# An antibody Fv against a PucR helix-turn-helix domain

The target comes from a Eubacteriales protein containing a PucR C-terminal helix-turn-helix domain.

Target sequence: MDKNLLHTGISFIENDLNISKTSSYLFLHRNTLIYRLEKIKEILGLDIKTFKDAFIFYISIKSYFISKP

Starting Fv: VH: QVQLQESGPGLVKPSETLSLTCAVSGYSISSDYFWGWIRQPPGKGLEWIGSIHSSGRTKYNPSLKSRVTISVDTSKNQFSLKLSSVTAADTAVYYCAGEGEYDEPFANWGQGTLVTVSS VL: QSVLTQPPSVSAAPGQKVTISCSGSSSVSEDDLFSWYQQLPGTAPKLLIYDNNKRPSGIPDRFSGSKSGTSATLGITGLQTGDEADYYCGTDLSSGVYVFGGGTKLEIK

The predicted pose of the binder on its target:
Amino acid sequence: MDKNLLHTGISFIENDLNISKTSSYLFLHRNTLIYRLEKIKEILGLDIKTFKDAFIFYISIKSYFISKP
Amino acid sequence: QVQLQESGPGLVKPSETLSLTCAVSGYSISSDYFWGWIRQPPGKGLEWIGSIHSSGRTKYNPSLKSRVTISVDTSKNQFSLKLSSVTAADTAVYYCAGEGEYDEPFANWGQGTLVTVSS
Amino acid sequence: QSVLTQPPSVSAAPGQKVTISCSGSSSVSEDDLFSWYQQLPGTAPKLLIYDNNKRPSGIPDRFSGSKSGTSATLGITGLQTGDEADYYCGTDLSSGVYVFGGGTKLEIK
Repeated sequence: MDKNLLHTGISFIENDLNISKTSSYLFLHRNTLIYRLEKIKEILGLDIKTFKDAFIFYISIKSYFISKP
Repeated sequence: QVQLQESGPGLVKPSETLSLTCAVSGYSISSDYFWGWIRQPPGKGLEWIGSIHSSGRTKYNPSLKSRVTISVDTSKNQFSLKLSSVTAADTAVYYCAGEGEYDEPFANWGQGTLVTVSS
Repeated sequence: QSVLTQPPSVSAAPGQKVTISCSGSSSVSEDDLFSWYQQLPGTAPKLLIYDNNKRPSGIPDRFSGSKSGTSATLGITGLQTGDEADYYCGTDLSSGVYVFGGGTKLEIK
């Protein structure tokens, strides 16, 4: 999965799963943001618009970066 | 029906600041939309100058960033462009444009206003 | 180097079909949406296609769009003399910067 989708997914989660807030934060049209979230779902099978899948996605990313104290 | 209308001086002297205003009617500029300025030098293509989100956040074309300011005046339902230190290369038709109700980028355009940079 | 590259011109006869290509450089993400704009002579641009393949209200279905990777294609069927115009593709970059292609002049001959 490319860095662009990864950054979008992390930003979406850190902006409270809020499309409008994330769109403003990333300076992306809402349609582009929604399109990228659908790409994440196609690649990983995770719909990060839902809390359960967002949690899995976020913990997986944070665990990877934290594993190197 | 959303309508956009550019206004401002059609002639600007070199080294001065080009200043334009876009009046928005039929919709509140404070809604969750992106508003932009695009220019077109005579006989050439479209160049995005920058955009402002209704929240006040801005992004600018990197090639113009040091000279561009876009701002919003919610009380007048307007947004504006200032381009400093202009040269003859800044002569162009200037358009304002805005997102549509289906989040289409630049669905609504003004008619355009020619700004000539000349002594 | 243009971020979005379009042919400078295309030509076709009335009633025929034409396609206009828009090729993205390495700066263009396959995760972004393309739009197409029509500019008739002496007028402001008009949105023709958004979200790669959607038409705004009032745009006839003989205009179509598609995307493959970082490239987009505008299709026009049943060409009419009133379709003679400049056509621009556009997309957001990951940085939040918007870009237009260089434009394609459609000549109806």

Antibody residues are marked HC (heavy chain) or LC (light chain), and unmarked residues belong to the target. Numbering is sequential along each chain. All structures and binding changes here are computational predictions, not measurements.

The site spans several helices and the loop F27, L28 and H29. HC F34 lies against this loop, while HC D103 forms a salt bridge with neighboring R30. The light chain meets the helical stretch from N31 to K39, along with D2, N4 and L5 near the N terminus.

## LC D92Q

The LC D92Q variant is a better predicted binder than the starting Fv. In CDR-L3, aspartate only grazes H29 and T32, whereas glutamine rests against L28 and H29 and hydrogen-bonds to the backbone of F27 and H29. Its longer reach and amide donor probably suit this loop. LC S94 also gains a hydrogen bond to R36. The variant becomes the current lead.

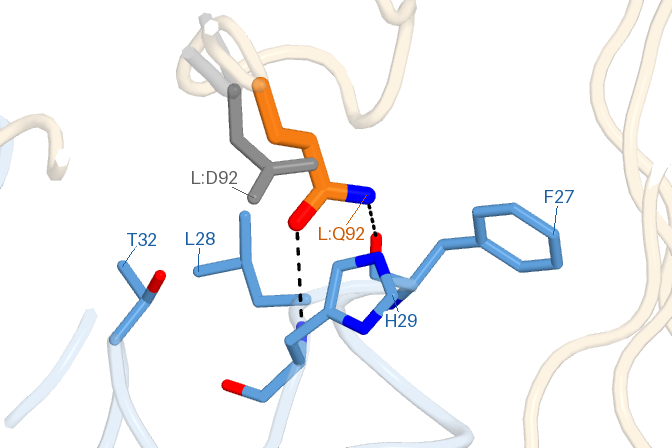
LC D92Q beside F27, L28, H29 and T32, with the old side chain gray, the new one orange and target residues blue. Throughout, dashed lines are the polar contacts of just the one model drawn; the text follows the consensus of the predictions, so the two can differ.

## LC L33I

Predicted binding is essentially unchanged by LC L33I, and the current lead stands. Both isomers contact N31, T32 and Y35 from CDR-L1, suggesting tolerance for altered branching, although the HC Y102 backbone loses its hydrogen bond to N31.

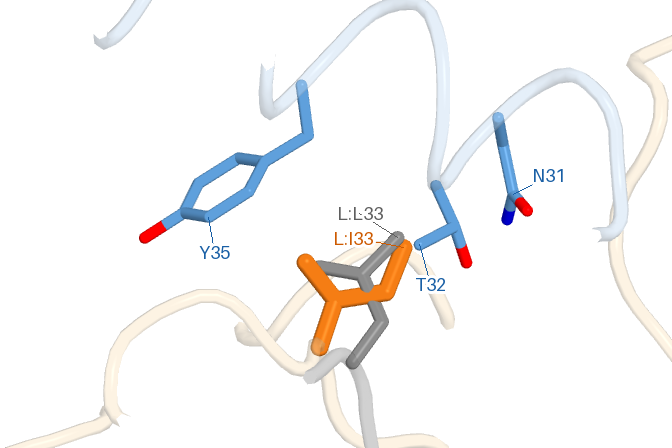
LC L33I with N31, T32 and Y35.

## LC Q92E/V97Y

LC Q92E/V97Y is computed to be unfavorable. Glutamate gains hydrogen bonds to H29 and T32 but loses the one to the F27 backbone, and HC E99 loses its bond to H29. Neither residue at LC 97 touches the target consistently. Losing the amide donor may be the cost, but the two substitutions are not separated.

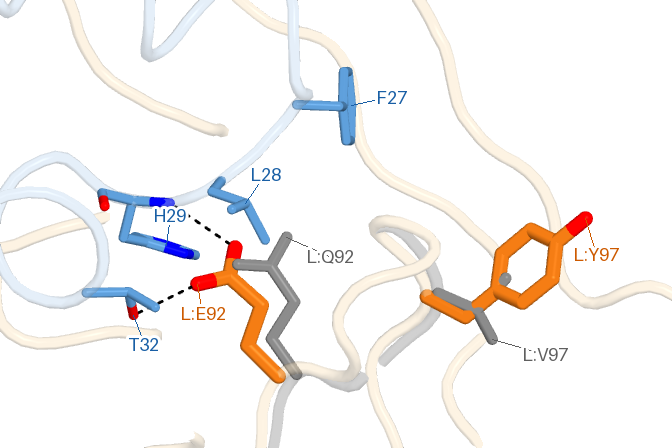
LC Q92E/V97Y with F27, L28, H29 and T32.

## LC S94H/G96F

With LC S94H/G96F, predicted binding is far weaker. In the current lead, LC S94 hydrogen-bonds to N4 and R36, and LC G96 just brushes F27 and L28. Two rings might crowd CDR-L3, but the variant has no reliable modelled complex to show this.

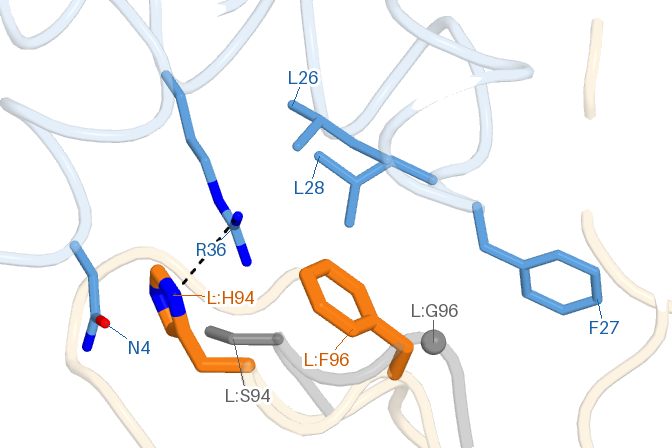
LC S94H/G96F with N4, L26, F27, L28 and R36.

## HC F34S

HC F34S is predicted to diminish binding sharply. The CDR-H1 phenylalanine covers F27, L28 and H29, a surface that small, polar serine is unlikely to match. The variant's placement on the target is uncertain, so this inference rests on the old contacts.

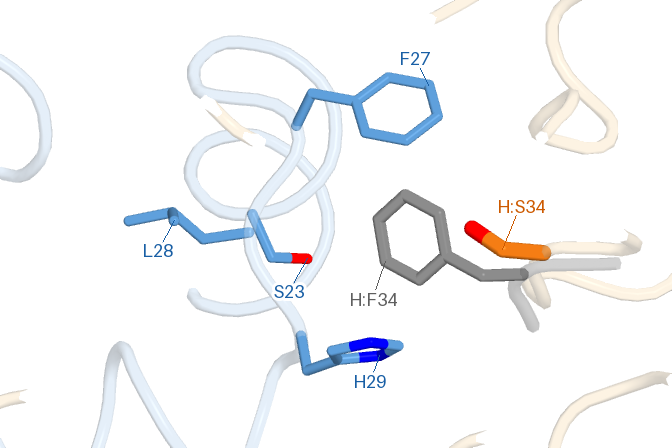
HC F34S with S23, F27, L28 and H29.

## LC S29K

LC S29K gives a poorer predicted binder. In the current lead this CDR-L1 serine hydrogen-bonds to D2, while lysine only skims N4. LC D31 gains contact with Y35 and switches its salt bridge from K39 to R36. Hydrogen bonds from LC E30 to K39 and LC K67 to Y35 disappear, suggesting that lysine disturbs the surrounding loop.

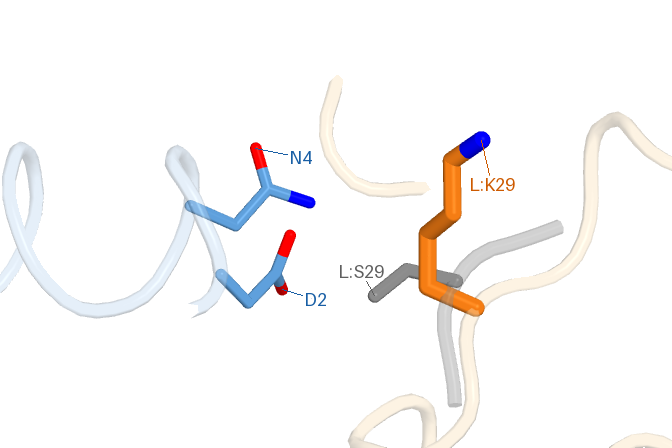
LC S29K with D2 and N4.

## HC H53N

HC H53N is computed to be roughly neutral and is not carried forward. Histidine in CDR-H2 leans on S24, whereas asparagine hydrogen-bonds to it and contacts F27. The two arrangements appear comparable.

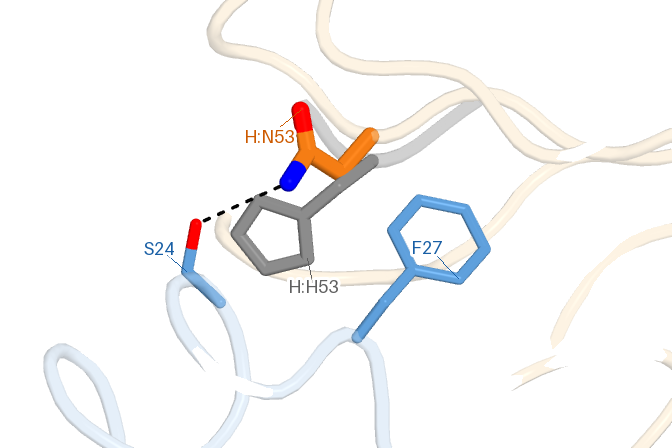
HC H53N with S24 and F27.

## HC F34W/LC Y50F

The pair HC F34W/LC Y50F is computed to be strongly unfavorable, and no dependable binding geometry emerges. Tryptophan may be too large for the place phenylalanine occupies against F27, L28 and H29. However, framework residue LC Y50, in marginal contact with N31, also loses its hydroxyl and could contribute.

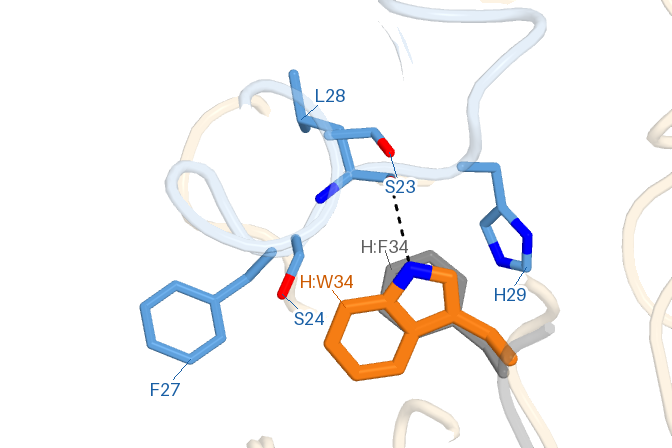
HC F34W with S23, S24, F27, L28 and H29.

## LC L33K/D51Y

Predicted binding is much weaker with LC L33K/D51Y. Lysine puts a charge where leucine meets N31, T32 and Y35, and tyrosine replaces a CDR-L2 aspartate that hydrogen-bonds to N31. Either could spoil the fit, but the modelled complex is too uncertain to tell.

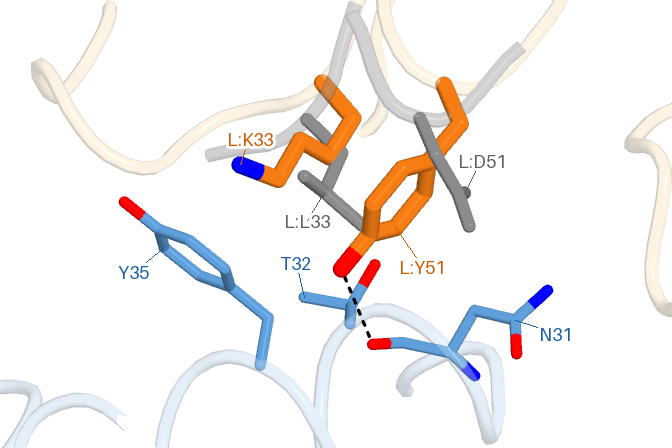
LC L33K/D51Y with N31, T32 and Y35.

## HC E99Y

HC E99Y is predicted to diminish binding. The CDR-H3 tyrosine still lies against H29 but lacks glutamate's hydrogen bond. Elsewhere, contacts form with H29 and Y35, while HC D32 loses packing against S20 and the antibody backbone loses hydrogen bonds to N31 and K39. The ring's bulk may be shifting the interface.

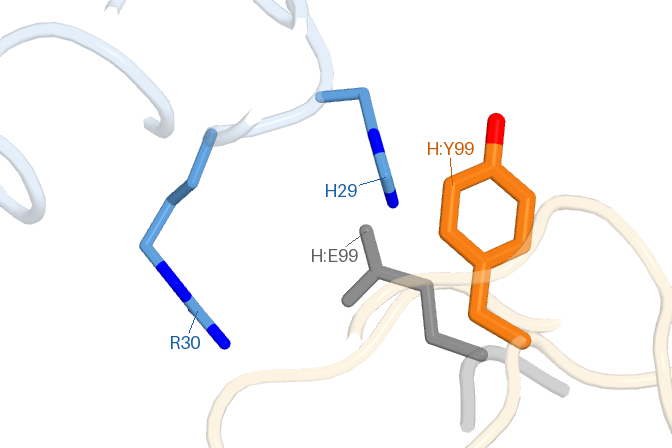
HC E99Y with H29 and R30.

## HC D103N/LC S94N

Predicted binding is stronger with HC D103N/LC S94N, which becomes the current lead. In CDR-H3, HC N103 gives up the salt bridge to R30 but stays against that residue and keeps its backbone hydrogen bond to N31. LC N94 preserves the hydrogen bonds to N4 and R36 and adds packing against N4. That closer fit may help, though neither substitution can be credited alone.

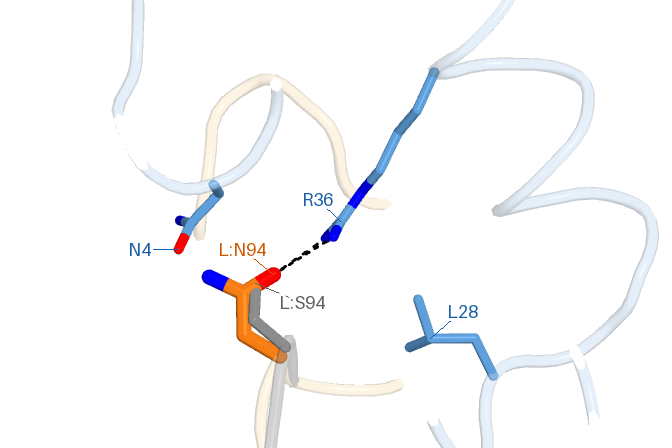
LC S94N with N4, L28 and R36.

## HC E99D

HC E99D leaves predicted binding about level, so the current lead keeps glutamate. The shorter acid retains the hydrogen bond to H29 but no longer nestles against it. LC Q92 exchanges its own packing against H29 for another hydrogen bond.

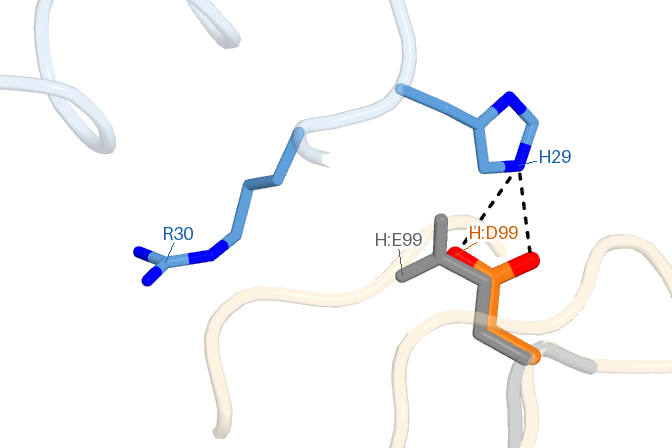
HC E99D with H29 and R30.

## LC D31L

LC D31L is predicted to boost binding and joins the current lead. The CDR-L1 aspartate forms a salt bridge with K39 but sits near negatively charged D2. Leucine keeps the contacts with L5 and R36 without that repulsion. Charge relief and a nonpolar surface apparently outweigh the loss of the salt bridge and of hydrogen bonds to R36, K39 and Y35.

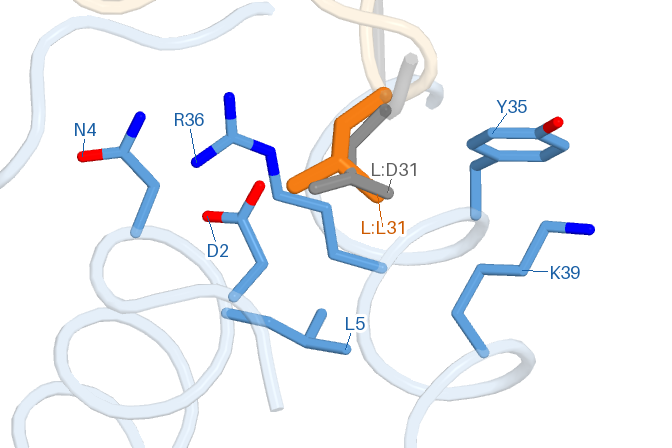
LC D31L with D2, L5, Y35, R36 and K39.

## LC L31H/L33Y

LC L31H/L33Y is a far poorer predicted binder. Histidine touches D2, L5, Y35 and K39 but leaves R36, while tyrosine keeps leucine's partners N31, T32 and Y35. The HC N103 backbone loses its hydrogen bond to N31. These changes do not readily explain so large an effect.

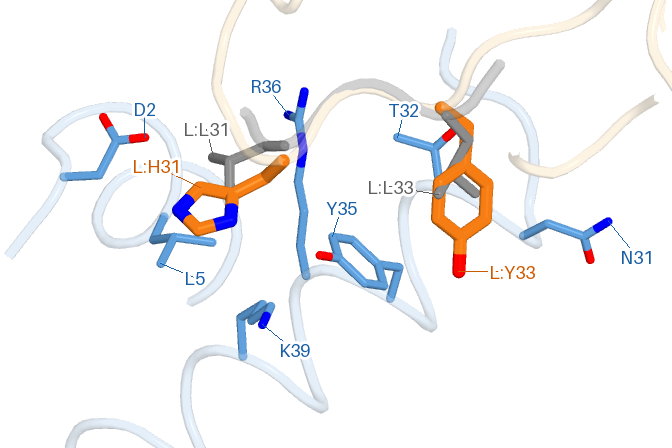
LC L31H/L33Y with D2, L5, N31, T32, Y35, R36 and K39.

## LC L31Y/Q92E

LC L31Y/Q92E is computed to be highly unfavorable, with no trustworthy bound structure. It enlarges the side chain beside L5 and R36 and removes the amide facing the F27 and H29 backbone. LC Q92E also appears in an earlier unfavorable pair, but its individual effect remains unknown.

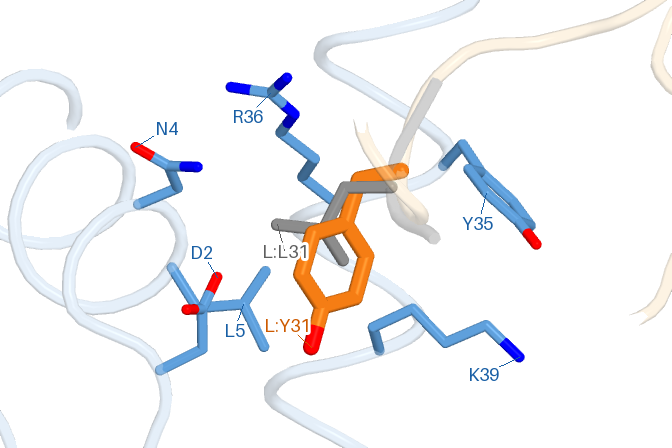
LC L31Y with D2, L5, Y35, R36 and K39.

## LC L31N

With LC L31N, predicted binding is weaker. Asparagine stays against L5 and hydrogen-bonds to D2, and LC K67 regains its bond to Y35, but the contact with R36 is lost. Since a neutral amide also falls short of leucine, nonpolar packing probably matters here beyond the removal of charge.

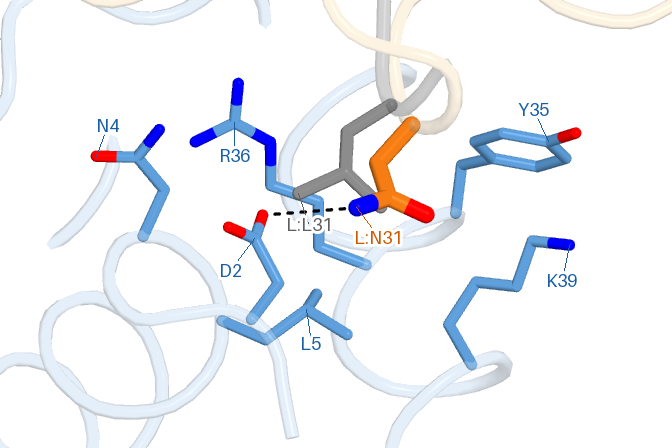
LC L31N with D2, L5, Y35, R36 and K39.

## HC E99T

HC E99T makes little difference to predicted binding and is not retained. Threonine scarcely reaches H29, which suggests that glutamate's charge and hydrogen bond bring little net benefit.

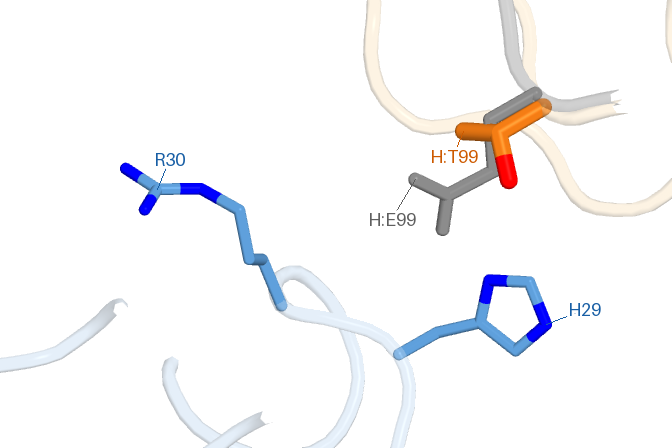
HC E99T with H29 and R30.

## The final design and what the site favors

The best design combines HC D103N with LC D31L/D92Q/S94N. It is a far better predicted binder than the starting Fv, and its interface is modelled with confidence.

Final Fv: VH: QVQLQESGPGLVKPSETLSLTCAVSGYSISSDYFWGWIRQPPGKGLEWIGSIHSSGRTKYNPSLKSRVTISVDTSKNQFSLKLSSVTAADTAVYYCAGEGEYNEPFANWGQGTLVTVSS VL: QSVLTQPPSVSAAPGQKVTISCSGSSSVSELDLFSWYQQLPGTAPKLLIYDNNKRPSGIPDRFSGSKSGTSATLGITGLQTGDEADYYCGTQLNSGVYVFGGGTKLEIK

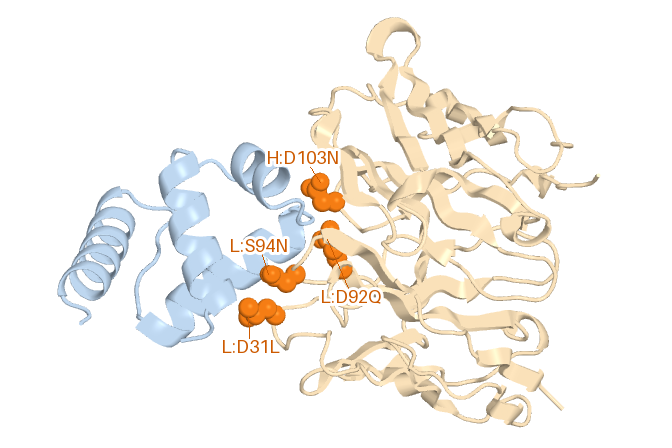
The final complex, with the target pale blue, the Fv pale orange and side chains that differ from the start as orange spheres.

The predictions favor a binder that holds the F27 to H29 loop with phenylalanine at HC 34 and a glutamine amide at LC 92. Along the helices they favor aliphatic side chains: leucine at LC 31 against L5 and R36, and leucine or isoleucine at LC 33 against N31, T32 and Y35. Asparagines at HC 103 and LC 94 are favored as a pair. HC 53 accepts histidine or asparagine, and HC 99 accepts either acid or threonine.

The predictions argue against serine at HC 34, tyrosine at HC 99, lysine at LC 29, aspartate or asparagine at LC 31, and probably either acid at LC 92. Larger rings in the light-chain loops or at HC 34 also warrant caution, although that evidence comes only from paired substitutions.